Side chains in a nanobody against Mytilus D-dopachrome decarboxylase

The target is D-dopachrome decarboxylase from Mytilus: MPIVQVTTSLNKGLIPTDFAKKFSAFLAETLDKPIEKITLVITCDALVCNAGDESPFMLISIISIARFNEKDNPGYTDKITTFVKEETKLPGNKVQIVYTDLQPHMAGKGK

The starting nanobody, numbered sequentially along its chain, is: QVQLQESGGGVVGPGGSLRLACAFSGRISVILFMAWFRQTPGEERDFVAAIGRFRDRTSYGDFVEGRFTITRDNAKNTVNLQMNFLKPEDTADYYCAASTGVGPREDYDYWGQGTQVTVSS

Folding the sequences together gives this model.
Amino acid sequence: MPIVQVTTSLNKGLIPTDFAKKFSAFLAETLDKPIEKITLVITCDALVCNAGDESPFMLISIISIARFNEKDNPGYTDKITTFVKEETKLPGNKVQIVYTDLQPHMAGKGK
Amino acid sequence: QVQLQESGGGVVGPGGSLRLACAFSGRISVILFMAWFRQTPGEERDFVAAIGRFRDRTSYGDFVEGRFTITRDNAKNTVNLQMNFLKPEDTADYYCAASTGVGPREDYDYWGQGTQVTVSS
């Protein structure tokens, strides 16, 4: 079920063309979830203002069942920010991640 | 865009040990699984061992029979194969391989050039 939303001021051309597929595979392995359960949406060329600053920035919202907690989240943050830095050149302090631990009854999918 | 380089091959007597190493470089962020394969002339490649890059999920070919151990060092971007109790049947070229986890499960995307292991009687 992980639902991942990425919003960034980076131009789409500055992101590898296979980024969505590679990041999805990376997240599936990192979160220990089947890749067929991952949904990733990437919005580029957004106007982002962080701390009053419009320099390049990336926001990542990750919603998942039974994965996010105080113990594990720092490890996810380290791995995700490292992946993003290597793929987009954004340093870790320009990436902000929000984790949402979701109860199963709060999610639905069409039949 | 990912390069793999094996080292540590050589000649050893039966019952001996060798430690193979594979260094990977380039676009390493996309590598999710690392593996060793081996090949004797005129035969197909045989799976030896695999390990996850971010999780310690290991698997071994049946012929390994507990004699080999795959490990990784992510700080050095290396994967190692400790080979113990070597038999003449283990004589082969050993190849390092890496997978991005995209596409068919058994497809490895990147391959090294191989290192020769010879177990002489």

Every structure and binding outcome here is a prediction, with no experimental measurement behind it.

Should we prioritize S29H when choosing which binders to make? No, predicted binding falls sharply, and the starting design remains our reference. In CDR1, the serine lies against the target's F83, E86 and E87, hydrogen bonding to E87 and, through the backbone, to E86. The mutant has no reliable pose, but a histidine ring is probably too bulky here.

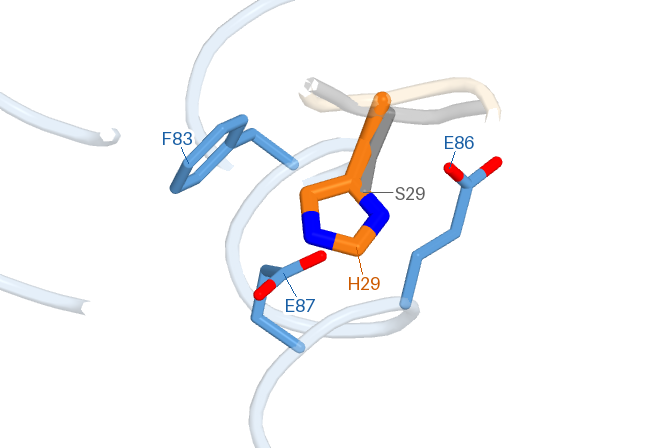
S29H overlaid on the reference pose near target F83, E86 and E87, with the old side chain gray, the new one orange and target residues blue. The close-ups each come from a single predicted structure, whose polar contacts are dashed; a bond that most other predictions lack is treated as absent in the text.

What consequence does T100Y have for binding? Predicted binding becomes weaker, so we keep the threonine. This CDR3 residue rests on the target's K22. A much larger tyrosine may not fit there, though the mutant's placement is too uncertain to tell.

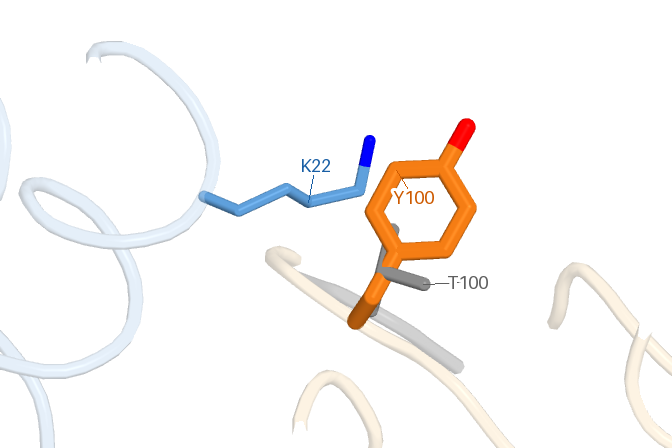
T100Y beside target K22.

Is binding worse or better with F54Q, R55N, T100E and V102Q together? Far worse, by prediction, and the reference stands. In CDR2, F54 lies on the target's F26 and K79, and R55 forms a salt bridge with target D32. In CDR3, T100 meets target K22, while V102 only grazes K21, K22 and A25. Giving up both nonpolar surface and a charge pair could be costly, but the mutant has no dependable pose and we cannot single out one change.

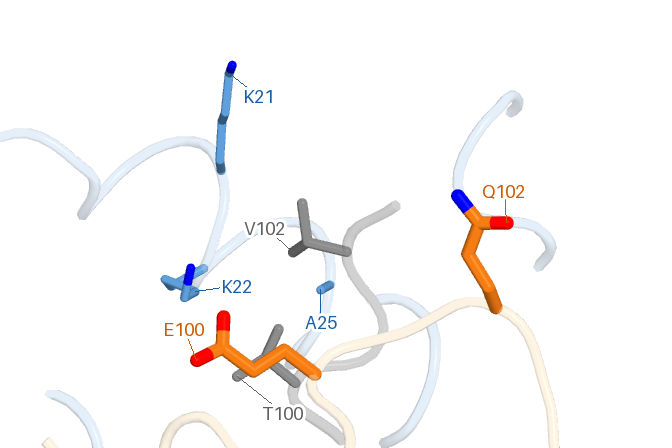
V102Q and T100E overlaid on the reference pose near target K21, K22 and A25.

Does G52S deserve priority? Yes, predicted binding rises, and this becomes the reference. The CDR2 glycine makes no lasting contact, whereas serine just reaches the target's E29. A hydroxyl suits a neighboring carboxylate, although so faint a contact hardly explains the gain.

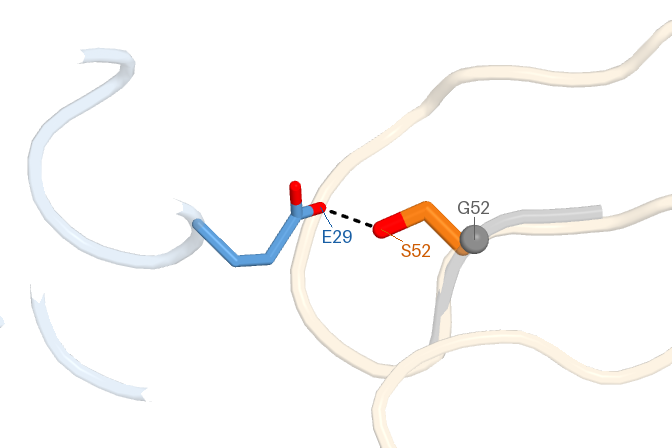
G52S beside target E29.

What does V30I do to binding? Computed binding strengthens, and we carry the isoleucine forward. Both residues sit in CDR1 against the target's K22. Lysine has a long hydrocarbon stem beneath its charge, and the extra carbon may cover it better.

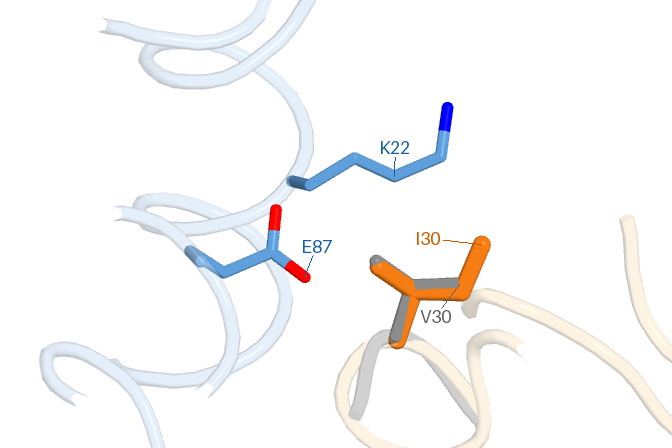
V30I near target K22 and E87.

Is binding worse or better with I30L? The prediction is much worse, so isoleucine stays. Its packing on target K22 gives way to a model with no trustworthy pose. Leucine is the same size but branches one carbon farther from the backbone than valine and isoleucine, which suggests that shape matters here.

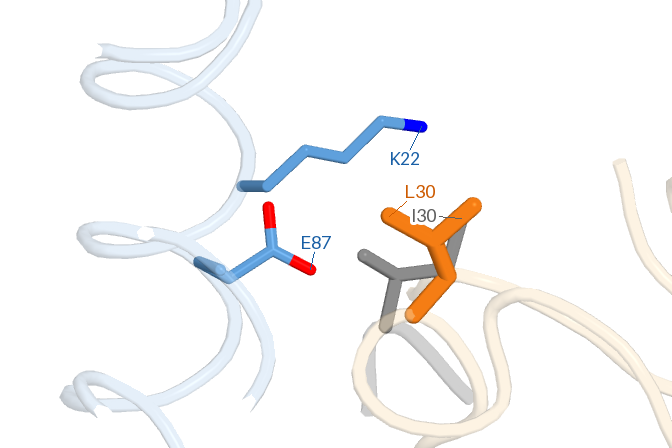
I30L near target K22 and E87.

Should F54V be among the binders we make? Yes, predicted binding improves, giving us a new reference. Phenylalanine packs against the target's F26 and K79, and valine against F26 and E29, with the backbone hydrogen bond to K79 preserved. A compact nonpolar group may let CDR2 settle more comfortably than a ring does.

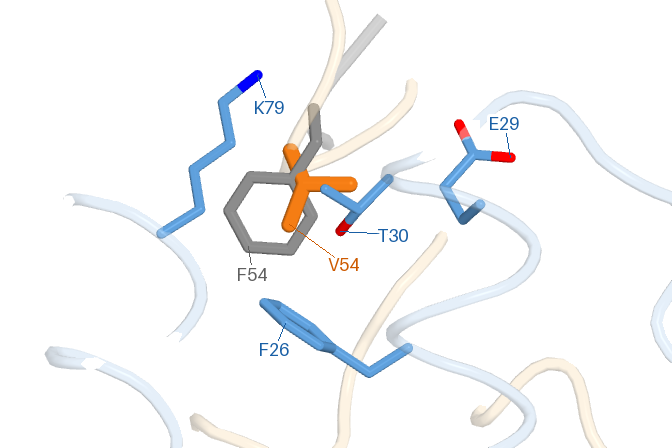
F54V among target F26, E29, T30 and K79.

What follows from combining S29A, M34L, P104L and D107P? Binding is predicted to strengthen, and all four enter the reference. Position 29 gives up its hydrogen bond to target E87 but still packs on E86 and E87, and it regains the contact with F83 and the backbone bond to E86. The other three positions make no steady contact before or after. Meanwhile the binder's T100 gains a hydrogen bond to target K22, and its V102 shifts from K22 onto A25 and I35. CDR3 may have reseated, but we cannot credit any single change.

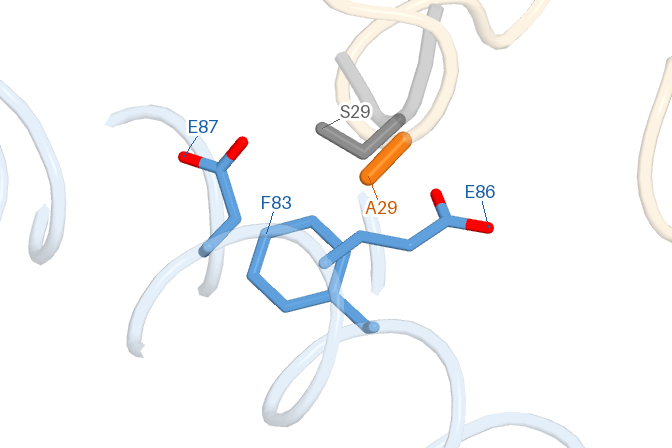
S29A against target F83, E86 and E87.

Do we fare worse or better with I30L, S52A, R57F and T100Q? Far worse in the prediction, and none is kept. In the reference, I30 and T100 engage the target's K22, while S52 hydrogen bonds to target E29 and R57, also in CDR2, forms a salt bridge with it. Alanine and phenylalanine can make neither bond, and the mutant cannot be placed with confidence. Yet I30L was already damaging alone, so we learn little about the other three.

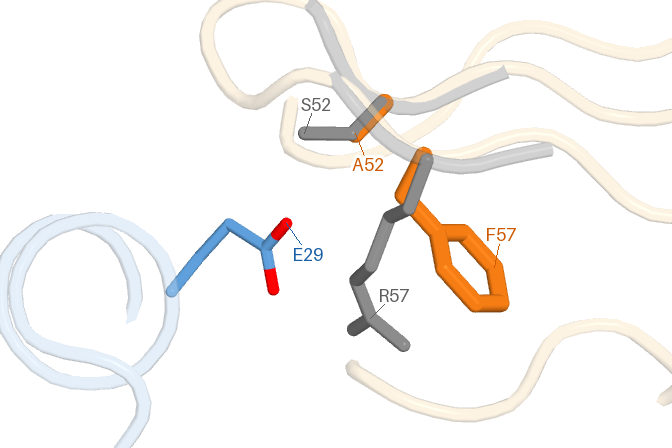
R57F and S52A overlaid on the reference pose near target E29.

Should we prioritize R27P? No, predicted binding drops steeply, and we retain the arginine. From CDR1 it forms salt bridges with the target's D18 and E87. Proline makes no steady contact, and the binder's A29 also comes off E87. Losing the positive charge is a likely cause, though proline may also distort the loop.

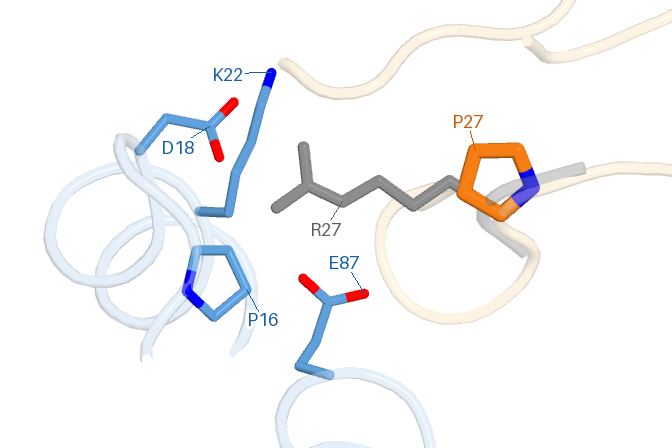
R27P near target P16, D18, K22 and E87.

What consequence do I28M, R55K, R57K and V102M have together? Modelled binding becomes far weaker, so the reference holds. Position 28 in CDR1 only brushes target E86 either way. At 55, lysine keeps the salt bridge to target D32 and the packing and backbone hydrogen bond at E29, but loses the E29 salt bridge and the packing on T30 and D32. K57 lets go of target E29, and M102 leaves A25 and I35. Arginine's broad guanidinium group may engage these acids better than lysine's amine, although the changes are not separated here.

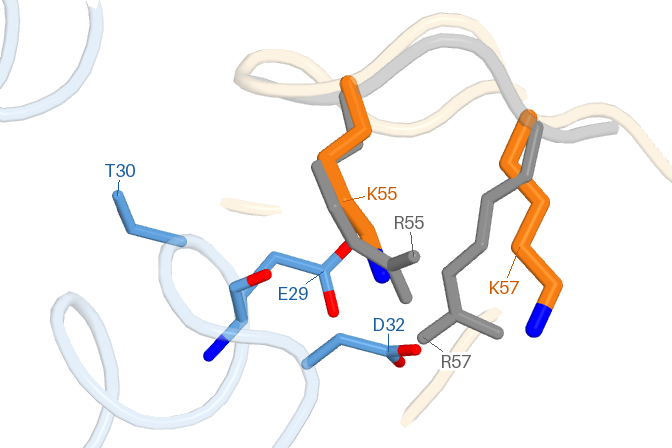
R55K and R57K near target E29, T30 and D32.

Is binding worse or better with S52G? Neither, as predicted binding is about the same, and serine stays. The hydrogen bond to target E29 disappears, while the binder's V54 moves from E29 onto T30 and K79, perhaps compensating. The earlier benefit of serine seems to depend on the surrounding residues.

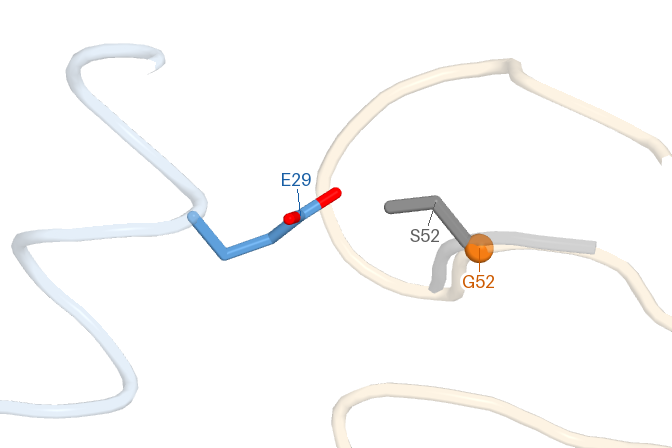
S52G beside target E29.

Is V54I worth prioritizing? Not particularly, since computed binding hardly moves, and we stay with valine. Isoleucine preserves the packing on target F26 and E29 and the backbone bond to K79, and adds packing on T30 and K79. Touching more of the target need not improve a design.

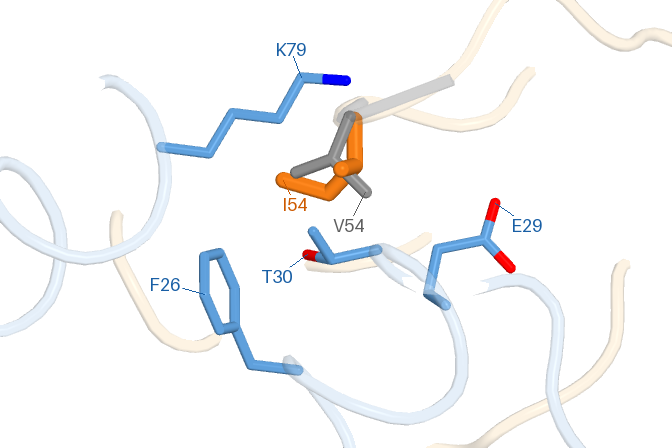
V54I among target F26, E29, T30 and K79.

What effect does L32V have? Essentially none on predicted binding, so leucine remains. This CDR1 position keeps its contact with target A25 and trades F26 for E29, against which the binder's S52 now also packs. Either nonpolar side chain appears to suit this face of the helix.

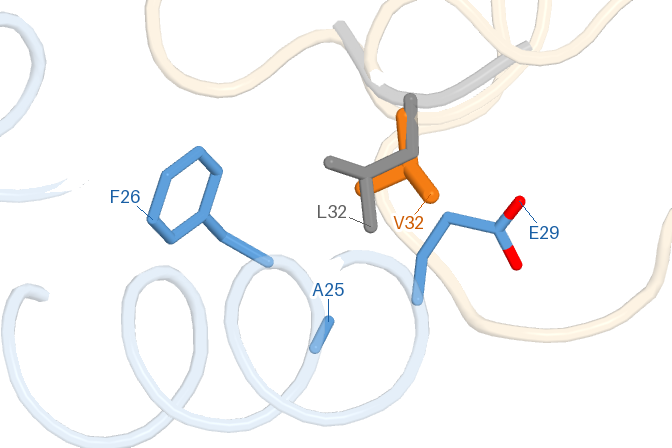
L32V near target A25, F26 and E29.

Does S52N leave binding worse or better? Much worse, the prediction says, and we discard it. Asparagine hydrogen bonds to target E29 just as serine does, and the binder's L32 gains packing on E29, so the contacts do not explain the loss. Since glycine is tolerated, the larger amide may be crowded.

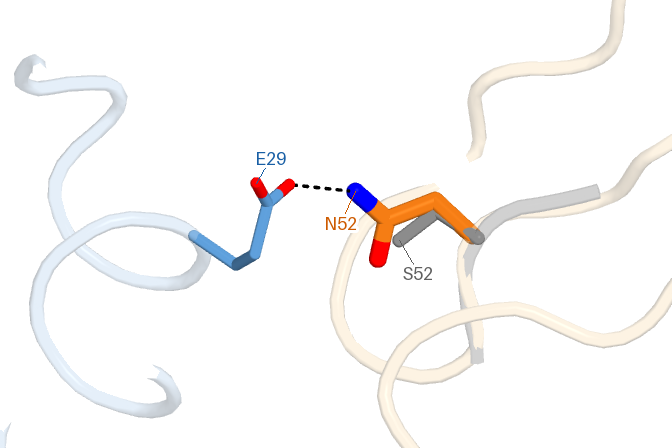
S52N beside target E29.

Should we move V102A up the queue? There is no particular reason to, because predicted binding is roughly unchanged, and we keep valine. It packs on the target's A25 and I35, whereas alanine merely skims I35. That nonpolar contact apparently contributes little.

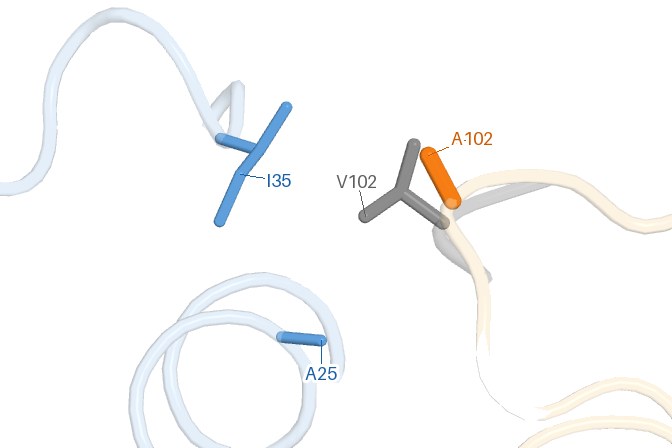
V102A near target A25 and I35.

What happens to binding with R55P? It is predicted to weaken greatly, leaving the reference in place. Arginine forms salt bridges with the target's E29 and D32, packs along E29, T30 and D32, and hydrogen bonds to the backbone of E29. The mutant yields no convincing pose, plausibly because proline lacks that charge and reach and also constrains CDR2.

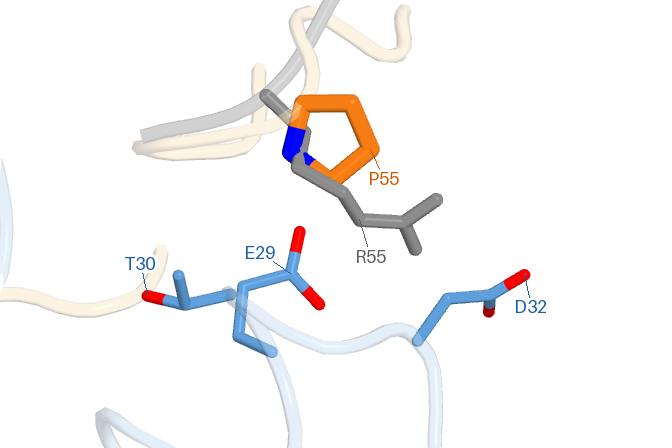
R55P overlaid on the reference pose near target E29, T30 and D32.

Is binding worse or better with R57N? Worse, by prediction, so arginine stays. Its salt bridge to target E29 is lost, and asparagine finds no lasting partner. A short, neutral side chain probably cannot replace a long, charged one here.

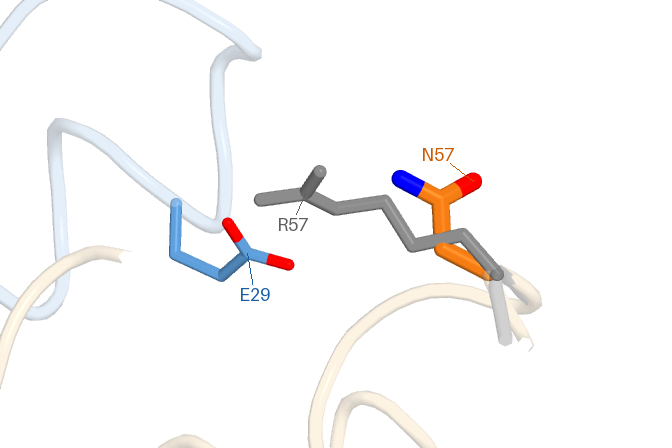
R57N near target E29.

Should we give R55L priority? No, expected binding falls a long way, and the reference is unchanged. Leucine still packs on target E29, but the salt bridges, the hydrogen bond and the packing on T30 and D32 are gone. The binder's V54 also loses its backbone bond to target K79. This suggests that arginine's polar contacts help anchor the loop, and that its loss matters even without a proline.

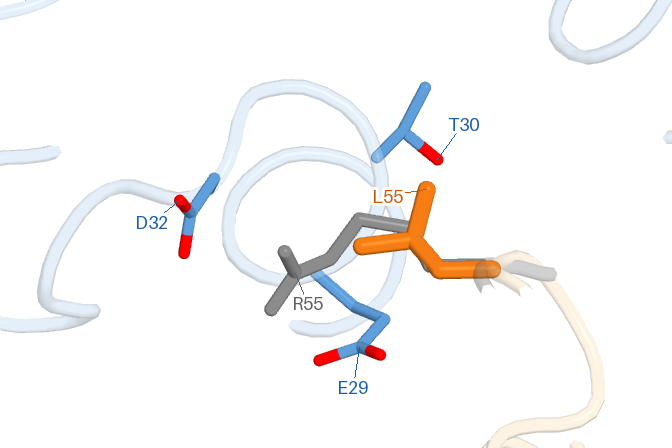
R55L near target E29, T30 and D32.

The best design carries S29A, V30I, M34L, G52S, F54V, P104L and D107P. It has a confidently modelled interface and is predicted to bind far better than the start: QVQLQESGGGVVGPGGSLRLACAFSGRIAIILFLAWFRQTPGEERDFVAAISRVRDRTSYGDFVEGRFTITRDNAKNTVNLQMNFLKPEDTADYYCAASTGVGLREPYDYWGQGTQVTVSS

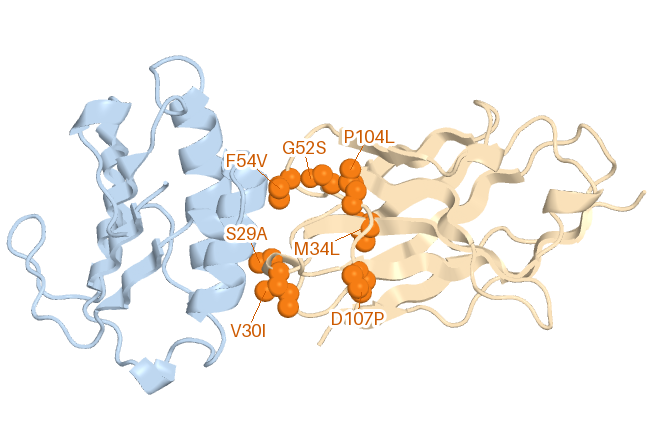
The final complex, with the target pale blue, the binder pale orange and side chains that differ from the start as orange spheres.

So what does this target want from a binder? The predictions favor arginines facing its acidic residues, with binder R27 at target D18 and E87, R55 at E29 and D32, and R57 at E29. Between these they favor well-fitted, mostly nonpolar side chains: alanine or serine at binder position 29 against target F83, E86 and E87, isoleucine at 30 and threonine at 100 against target K22, and valine or isoleucine at 54 against target F26. Binder F33 packs on target E29 but was never varied. There is some latitude at binder position 32 for leucine or valine, at 52 for serine or glycine, and at 102 for valine or alanine. The predictions argue against replacing the three arginines, against leucine at 30, and against the added bulk of histidine at 29, asparagine at 52 or tyrosine at 100.